The target is profilin from a nematode.

Target sequence: MSWNDIISNNLVGSGNVSKAAILGFDGSVWAKSDNFNVSVEEAVAAGKCFTQLDALLGTGLRLEGQKYLVLNADEDRIIGKQGASGFFIYKTSKAVIISIYEQGLQPEMCSKTTGALADYFKSIGY

Starting binder: PPPEEFKAAFLEAVRAALRNKGPMSAPEVVFIRIMLRSGNVSEDDRKIFRKILKRFKKEEAAAKKQ

Folding the sequences together gives this model.
């Protein structure tokens, strides 16, 4: 069982998530879907985003070269939007789990799918 | 980082769920099916996984009858 298997089966394969990644808090990429072209700088910013909650509401977050407006940010989850696309970032004990939804997918289902995985990670110490 | 510690924590959580007859989450069921497909699972762990999936299928079938 690899990190890529987790992304492919639990996130993208659910049909609720367009792109996904699992990052360490330092921005190291544990895995990502092939279609998620996050840069090193973007991964570092996303990995650290829970330490910068107040700033995020003003600055937004860049993913794949696109600036997302941060709509909501708390200690467990950050929500962003750019047009018909959006992201969810859930914090776990050791990582952040990022999901992107695009036109045609339901933001609520993307959030639920990502959150369930984050909850399971936390339940086993991850 | 390699996922070996995550896999070990997952296996222990599955064994605990079997002993305590605890509920299973949707991600956990997905992980069990991945592990059974991979072929890198001990025979003891395969027996555990089959018992839990059989229990899940029975519970799912019972819920459909109601």
């Amino acid at each position: 069982m690899s990190w890529n298997d987790i992304i492919s089966n639990n996130l993208v394969g659910s049909g609720n998530v367009s792109k996904a990644a699992i990052l360490g808090f330092d921005g190291s990429v544990w895995a990502k879907s092939d279609n998620f072209n996050v840069s090193v700088e973007e991964a570092v910013a996303a990995g650290k985003c829970f330490t910068q909650l107040d700033a995020l509401l003003g600055t937004g977050l860049r993913l794949e070269g696109q600036k997302y407006l941060v709509l909501n940010a708390d200690e467990d989850r950050i929500i962003g939007k750019q047009g018909a696309s959006g992201f969810f970032i859930y914090k776990t004990s050791k990582a952040v789990i990022i999901s992107i939804y695009e036109q045609g997918l339901q933001p609520e289902m993307c959030s639920k799918t990502t959150g369930a995985l984050a909850d399971y990670f936390k339940s086993i110490g991850y | 980082p390699p996922p070996e510690e995550f896999k070990a924590a997952f296996l222990e959580a599955v064994r605990a769920a079997l002993r305590n007859k605890g509920p299973m989450s949707a991600p956990e069921v997905v992980f069990i099916r991945i592990m059974l497909r991979s072929g890198n699972v001990s025979e003891d762990d395969r027996k555990i996984f089959r018992k839990i999936l059989k229990r899940f299928k029975k519970e799912e079938a019972a819920a459909k009858k109601q």

Nothing here rests on a binding measurement: every structure and every effect is a prediction.

## Round 1: position 6

We begin with F to I at position 6, in the binder's first helix. The phenylalanine sits among the target's M1, W3, I6, F121, I124 and Y126, and also has a backbone hydrogen bond with Y126.

The mutation is expected to hurt badly, and we keep the starting design. The variant cannot be placed reliably on the target. A short, branched side chain probably cannot fill this largely aromatic pocket as a ring does.

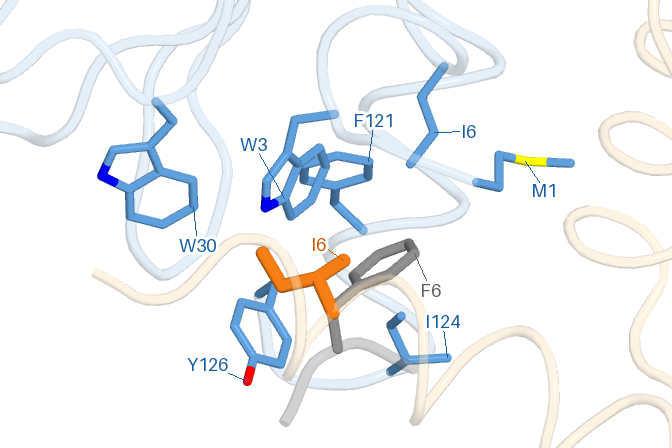
F to I at position 6 among the target's M1, W3, I6, W30, F121, I124 and Y126, with the old side chain gray, the new one orange and target residues blue. These views use one predicted model apiece and draw its polar contacts as dashes; some don't hold up in repeat predictions, and the text doesn't count them.

## Round 2: positions 9 and 40

Next come A to R at position 9 and N to D at position 40. The alanine, in the first helix, touches the target's I124; the asparagine, in a loop, has no lasting partner on the target.

Predicted binding is much stronger, and this becomes the current lead. The binder's R9 hydrogen-bonds to the backbone of the target's I124 and lies against I124 and Y126, while D40 stays clear. The binder's E5 also gains the target's Y126, and F6 gains Y120. Arginine's reach and polar tip offer a plausible explanation, though the two mutations are not tested separately.

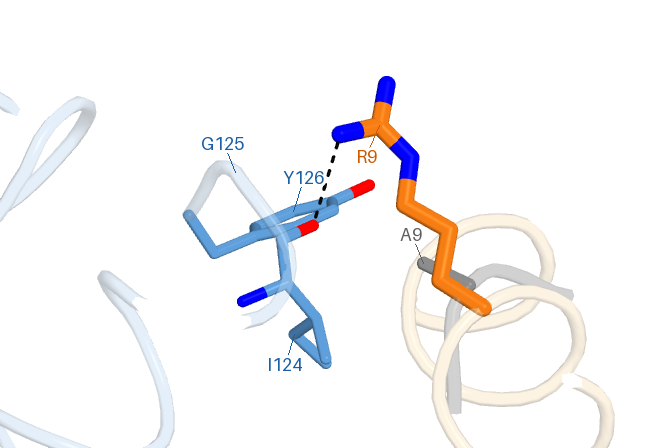
A to R at position 9, beside the target's I124, G125 and Y126.

## Round 3: position 28

Now we try E to D at position 28, in the second helix, where the glutamate rests against the target's Y120.

This variant comes out far behind in the prediction. The aspartate still touches Y120 and even hydrogen-bonds to it, but the binder's neighboring P27 loses the target's A116 and L117. Perhaps the shorter side chain makes its bond at the cost of shifting the helix off that hydrophobic patch.

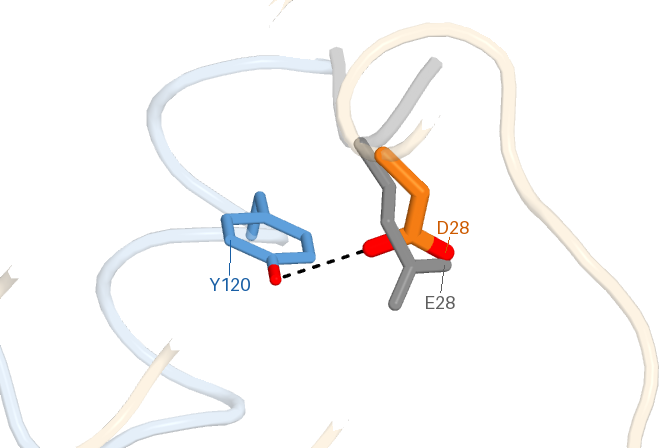
E to D at position 28, next to the target's Y120.

## Round 4: position 10

The mutation here is F to L at position 10. This first-helix ring also leans on the target's Y120.

The variant is predicted to bind more weakly, so the current lead stands. Leucine keeps the contact, but likely offers the tyrosine less surface than an aromatic ring does.

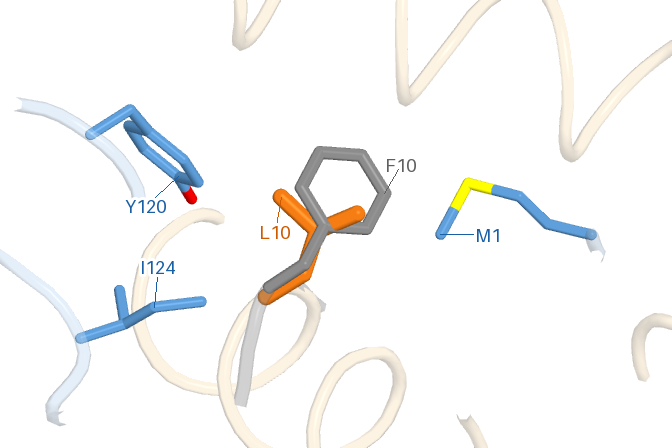
F to L at position 10, with the target's M1, Y120 and I124.

## Round 5: positions 34 and 62

We pair I to Q at position 34 with A to L at position 62. The isoleucine, in the second helix, touches the target's M1, D5 and N9. The alanine, in the third, makes no regular contact.

The pair outperforms the current lead in silico and replaces it. The binder's Q34 keeps the target's D5 and N9 but leaves M1, and L62 stays off the interface. Elsewhere, the binder's K7 meets the target's M1, D40 hydrogen-bonds to the M1 backbone, and P27 gains a backbone hydrogen bond with the target's N10. Glutamine may suit its polar neighbors better, and leucine might stabilize the binder's fold; we cannot divide the credit.

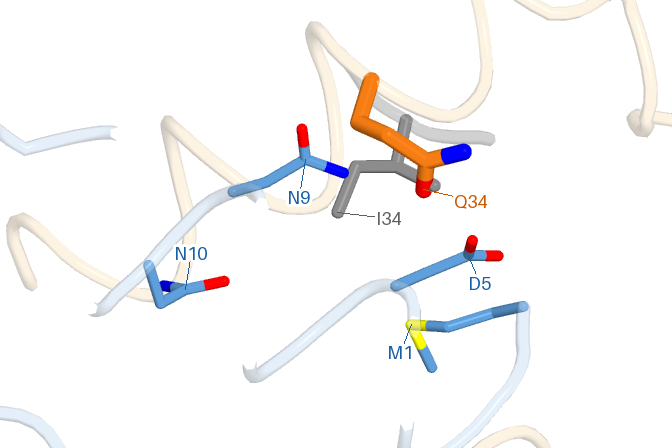
I to Q at position 34, near the target's M1, D5, N9 and N10.

## Round 6: positions 1 and 2

At the binder's N-terminus we make P to L at position 1 and P to M at position 2. The first proline rests on the target's W30 and has a backbone hydrogen bond with W3; the second only grazes W3.

Predicted binding is much weaker, and we keep neither. Leucine retains the hydrogen bond but leaves W30, while methionine spreads over the target's M1, S2, W3 and I6. The binder's Q34 picks up the target's M1, but P3 loses S2, and F6 loses both Y120 and its hydrogen bond with Y126. The rearranged terminus may be unsettling F6 in its pocket.

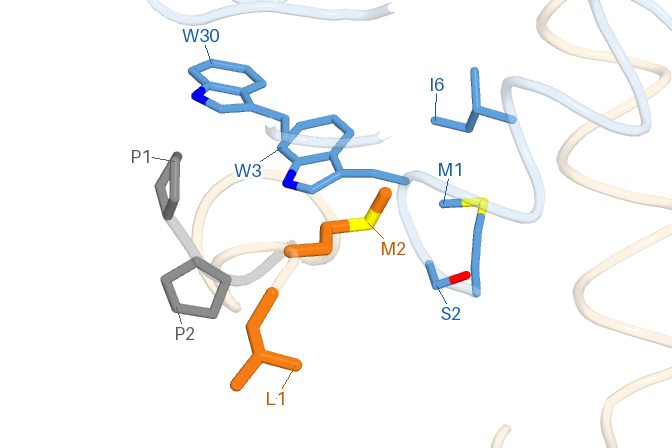
P to L at position 1 and P to M at position 2, with the target's M1, S2, W3, I6 and W30.

## Round 7: position 1

Here is P to S at position 1, changing only the proline that meets the target's W3 and W30.

The variant falls far behind in the prediction. Serine holds neither tryptophan. The binder's P2 takes up the target's W3 and Y126, and Q34 hydrogen-bonds to N9, but P3 loses the target's S2 and P27 loses its bond with N10. Proline's rigid ring often sits well against tryptophan, and a small polar residue is probably a poor substitute.

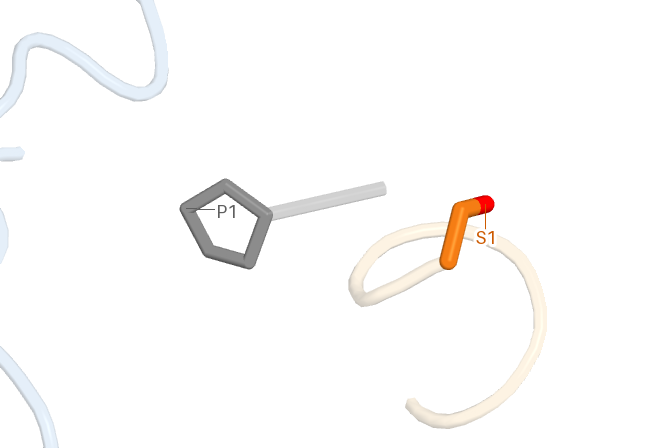
P to S at position 1, with the old binder laid onto the new pose and no target residue near enough to draw.

## Round 8: positions 27 and 31

Two second-helix mutations come together: P to G at position 27 and F to I at position 31. The proline covers the target's A116, L117 and Y120 and has a backbone hydrogen bond with N10. The phenylalanine touches the target's M1, I6, N10, L117 and Y120.

Together they are expected to hurt severely, and we drop them. No dependable binding arrangement emerges. Glycine removes nonpolar surface and loosens the backbone, while isoleucine puts bulk close to the helix; either could be responsible.

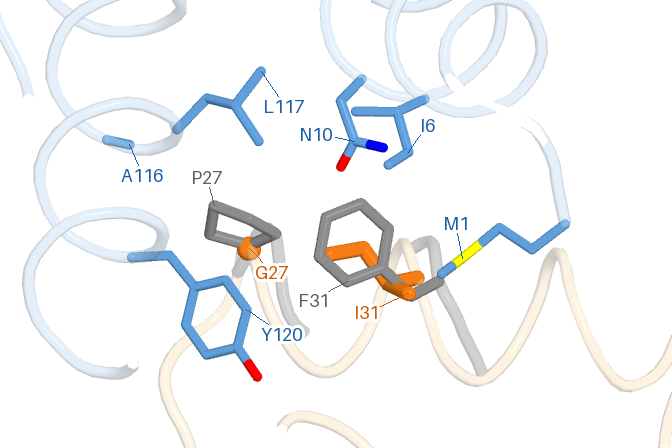
P to G at position 27 and F to I at position 31, with the target's M1, I6, N10, A116, L117 and Y120.

## Round 9: positions 1 and 40

We combine P to V at position 1 with D to P at position 40. The proline meets the target's W3 and W30, and the loop aspartate hydrogen-bonds to the backbone of the target's M1.

The combination underperforms by a wide margin in silico, leaving the current lead in place. Its position on the target is uncertain. Valine may fit the tryptophans poorly, or proline may distort the loop while removing the group that bonds to M1.

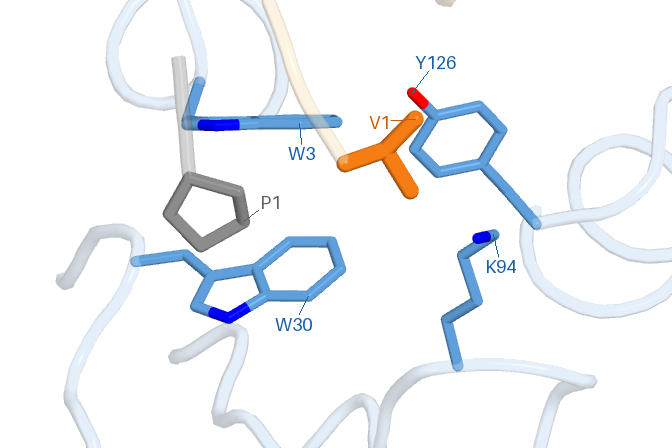
P to V at position 1, laid onto the earlier design's pose, with the target's W3, W30, K94 and Y126.

## Round 10: positions 5 and 28

This round shortens two glutamates: E to D at position 5 and E to D at position 28. They lie against the target's Y126 and Y120, respectively.

The variant is predicted to bind far more weakly, with no trustworthy placement to inspect. Charge is unchanged, which points toward reach or aspartate's lower helix preference. Since the mutation at position 28 is already costly alone, we learn little about position 5.

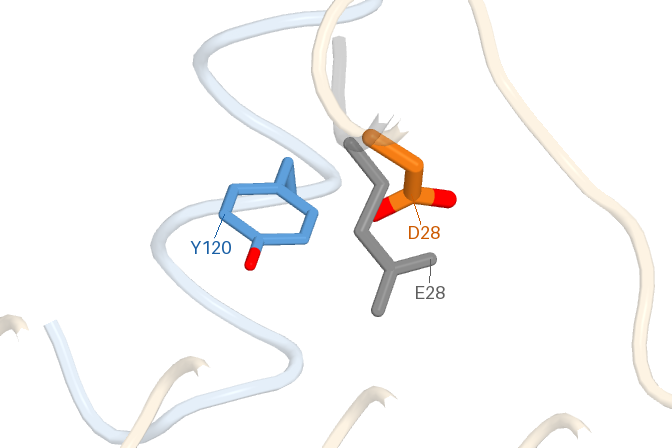
E to D at position 28, beside the target's Y120.

## Round 11: positions 9 and 30

Next are R to L at position 9 and V to A at position 30. The arginine touches the target's I124 and Y126 and hydrogen-bonds to the I124 backbone. The valine, in the second helix, rests on the target's N9 and N10.

This pair comes out well behind in the prediction and is set aside. Leucine keeps both neighbors but cannot make the side-chain hydrogen bond, and alanine just brushes N10. Both losses could contribute.

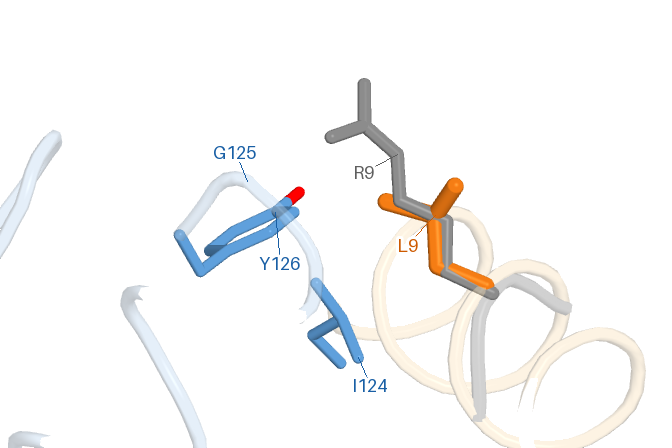
R to L at position 9, with the target's I124, G125 and Y126.

## Round 12: position 3

We try P to I at position 3, where the proline opens the first helix and touches the target's S2 and W3.

Predicted binding is essentially unchanged, and the current lead keeps its proline. Isoleucine holds both contacts and adds the target's M1, while the binder's Q34 loses the target's N9. The site seems to accept either nonpolar shape.

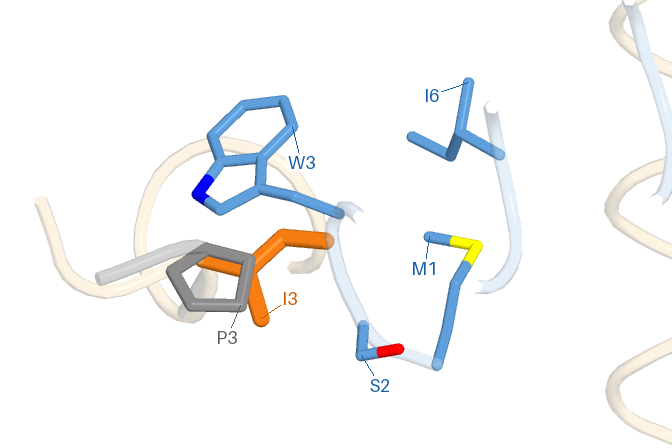
P to I at position 3, near the target's M1, S2, W3 and I6.

## Round 13: positions 10 and 27

Now F to L at position 10 joins P to S at position 27. In the current lead, the phenylalanine touches the target's M1 and Y120; the proline meets the target's A116, L117, Y120 and N10.

The variant underperforms in silico and goes no further. Both new residues keep only Y120. The binder's K7 loses the target's M1, although Q34 gains a hydrogen bond to D5. Reduced nonpolar coverage is a likely cause, but leucine is unfavorable on its own, so serine's share is unclear.

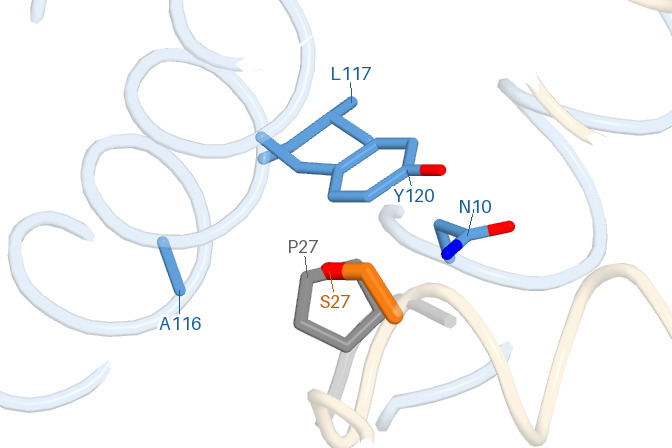
P to S at position 27, with the target's N10, A116, L117 and Y120.

## Round 14: positions 2 and 30

The mutations are P to K at position 2 and V to A at position 30. The proline skims the target's W3, and the valine touches the target's N9 and N10.

They are expected to hurt a great deal, and the model finds no convincing way to seat the variant. We keep neither. This alanine also features in round 11, which makes it a suspect, but losing a stiffening proline could matter too.

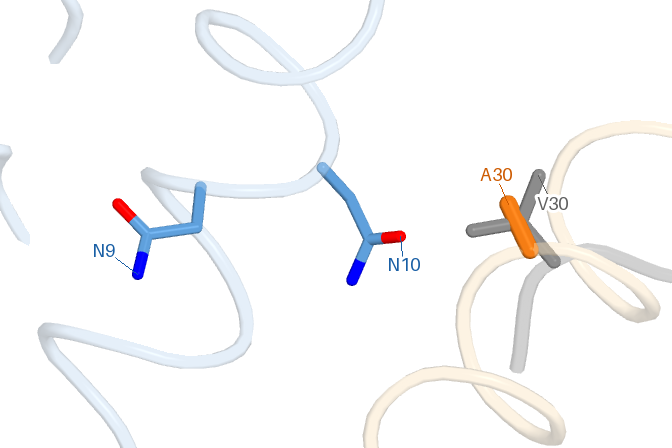
V to A at position 30, beside the target's N9 and N10.

## Round 15: position 31

We turn to F to M at position 31. The ring lies among the target's M1, I6, N10, L117 and Y120.

This variant is predicted to bind more tightly and becomes the current lead. Methionine keeps those partners except L117, so the contacts alone do not explain the gain. A flexible, unbranched chain may settle into this space more comfortably than a rigid ring.

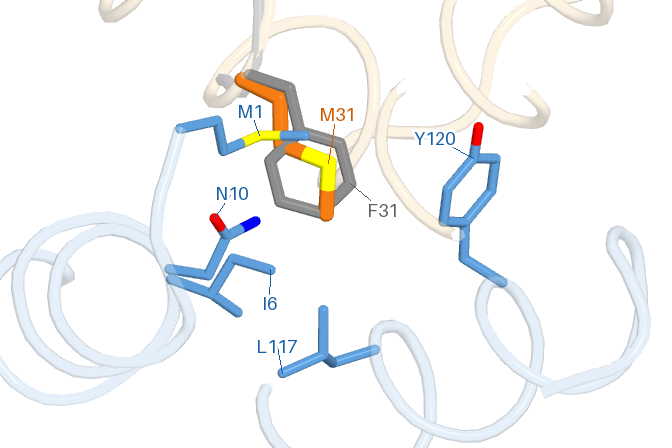
F to M at position 31, among the target's M1, I6, N10, L117 and Y120.

## Round 16: position 6

Here we make F to L at position 6. The phenylalanine touches the target's M1, W3, I6, Y120, F121, I124 and Y126, with a backbone hydrogen bond to Y126.

Predicted binding is far weaker, so the ring stays. Leucine keeps F121, I124 and Y126 and reaches the target's W30, but loses the other partners and the hydrogen bond. The binder's F10 also loses the target's M1. Taken with the isoleucine result, this suggests the pocket needs aromatic size and shape as well as hydrophobicity.

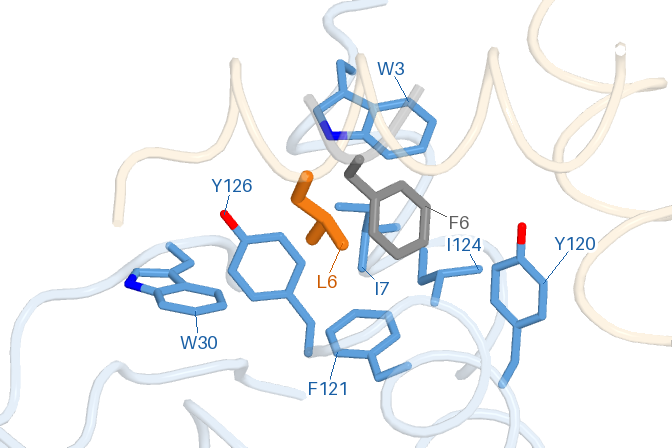
F to L at position 6, with the target's W3, I7, W30, Y120, F121, I124 and Y126.

## Round 17: positions 1 and 31

We put P to S at position 1 together with M to L at position 31. The proline meets the target's W3 and W30; the methionine meets the target's M1, I6, N10 and Y120.

The pair comes out behind in the prediction and is not kept. Leucine preserves methionine's contacts, while serine again detaches. The binder's E5 and R9 gain hydrogen bonds to the target's Y126 and G125 backbone, respectively, but R9 also nears the target's like-charged K94. Given round 7, serine is the likelier cause, and leucine's own effect remains unknown.

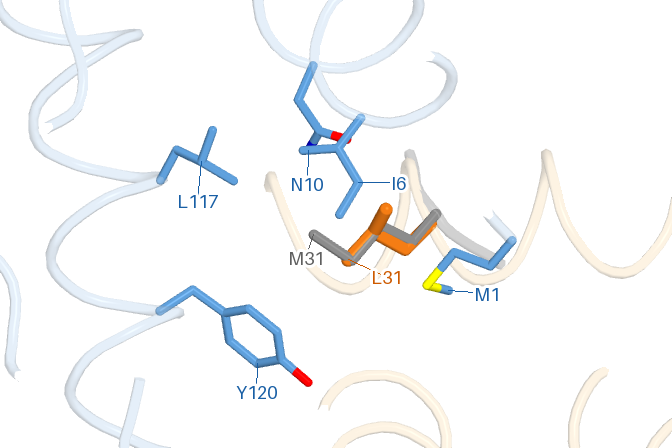
M to L at position 31, with the target's M1, I6, N10, L117 and Y120.

## Round 18: position 10

The mutation is F to I at position 10, whose ring touches the target's M1 and Y120.

The variant is predicted to bind much more weakly, and the current lead holds. Isoleucine keeps only Y120. The binder's P3, F6 and M31 lose the target's S2, Y120 and N10, respectively, while E5 and R9 shift as in round 17, including the approach to the target's K94. Like leucine, isoleucine lacks the broad ring, and its branching near the backbone may disturb the fit further.

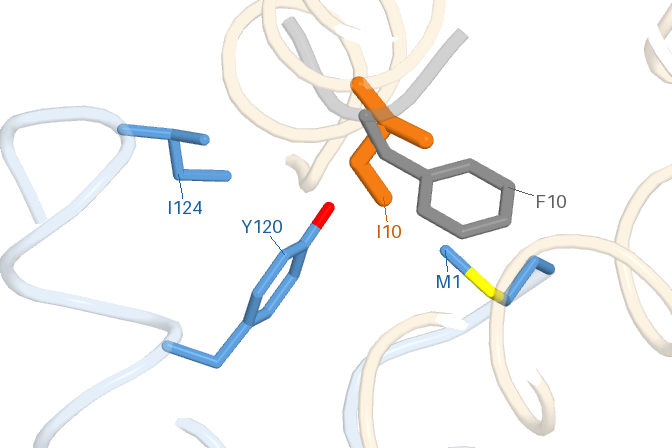
F to I at position 10, near the target's M1, Y120 and I124.

## What the predictions favor

The best design overall comes from round 15. It carries A to R at position 9, F to M at position 31, I to Q at position 34, N to D at position 40 and A to L at position 62. Its modelled interface is confident, and it is predicted to bind far more tightly than the starting binder.

Final binder: PPPEEFKARFLEAVRAALRNKGPMSAPEVVMIRQMLRSGDVSEDDRKIFRKILKRFKKEEALAKKQ

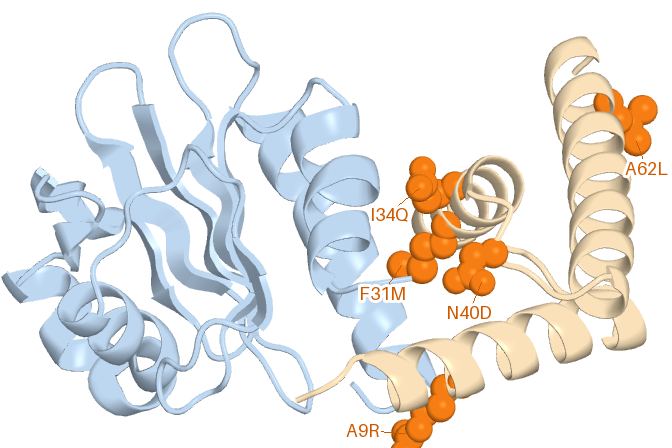
The final complex, with the target pale blue, the binder pale orange and side chains that differ from the start as orange spheres.

The predictions favor a binder that covers the hydrophobic surface between the target's N-terminal and C-terminal helices. That means phenylalanine at binder position 6, in the pocket bounded by the target's W3, I6, F121, I124 and Y126, and another at position 10 against the target's Y120. Proline is favored at position 1, by the target's W3 and W30, glutamate over aspartate at position 28, and flexible methionine over phenylalanine at position 31.

With less certainty, because they change only in pairs, the predictions favor arginine at position 9 to reach the target's I124 backbone, proline at 27 over the target's A116 and L117, and valine at 30 and polar glutamine at 34 beside the target's N9. Position 3 takes proline or isoleucine. They argue against leucine or isoleucine at positions 6 and 10, against removing the first proline, and against gaining a hydrogen bond at the expense of neighboring hydrophobic contacts.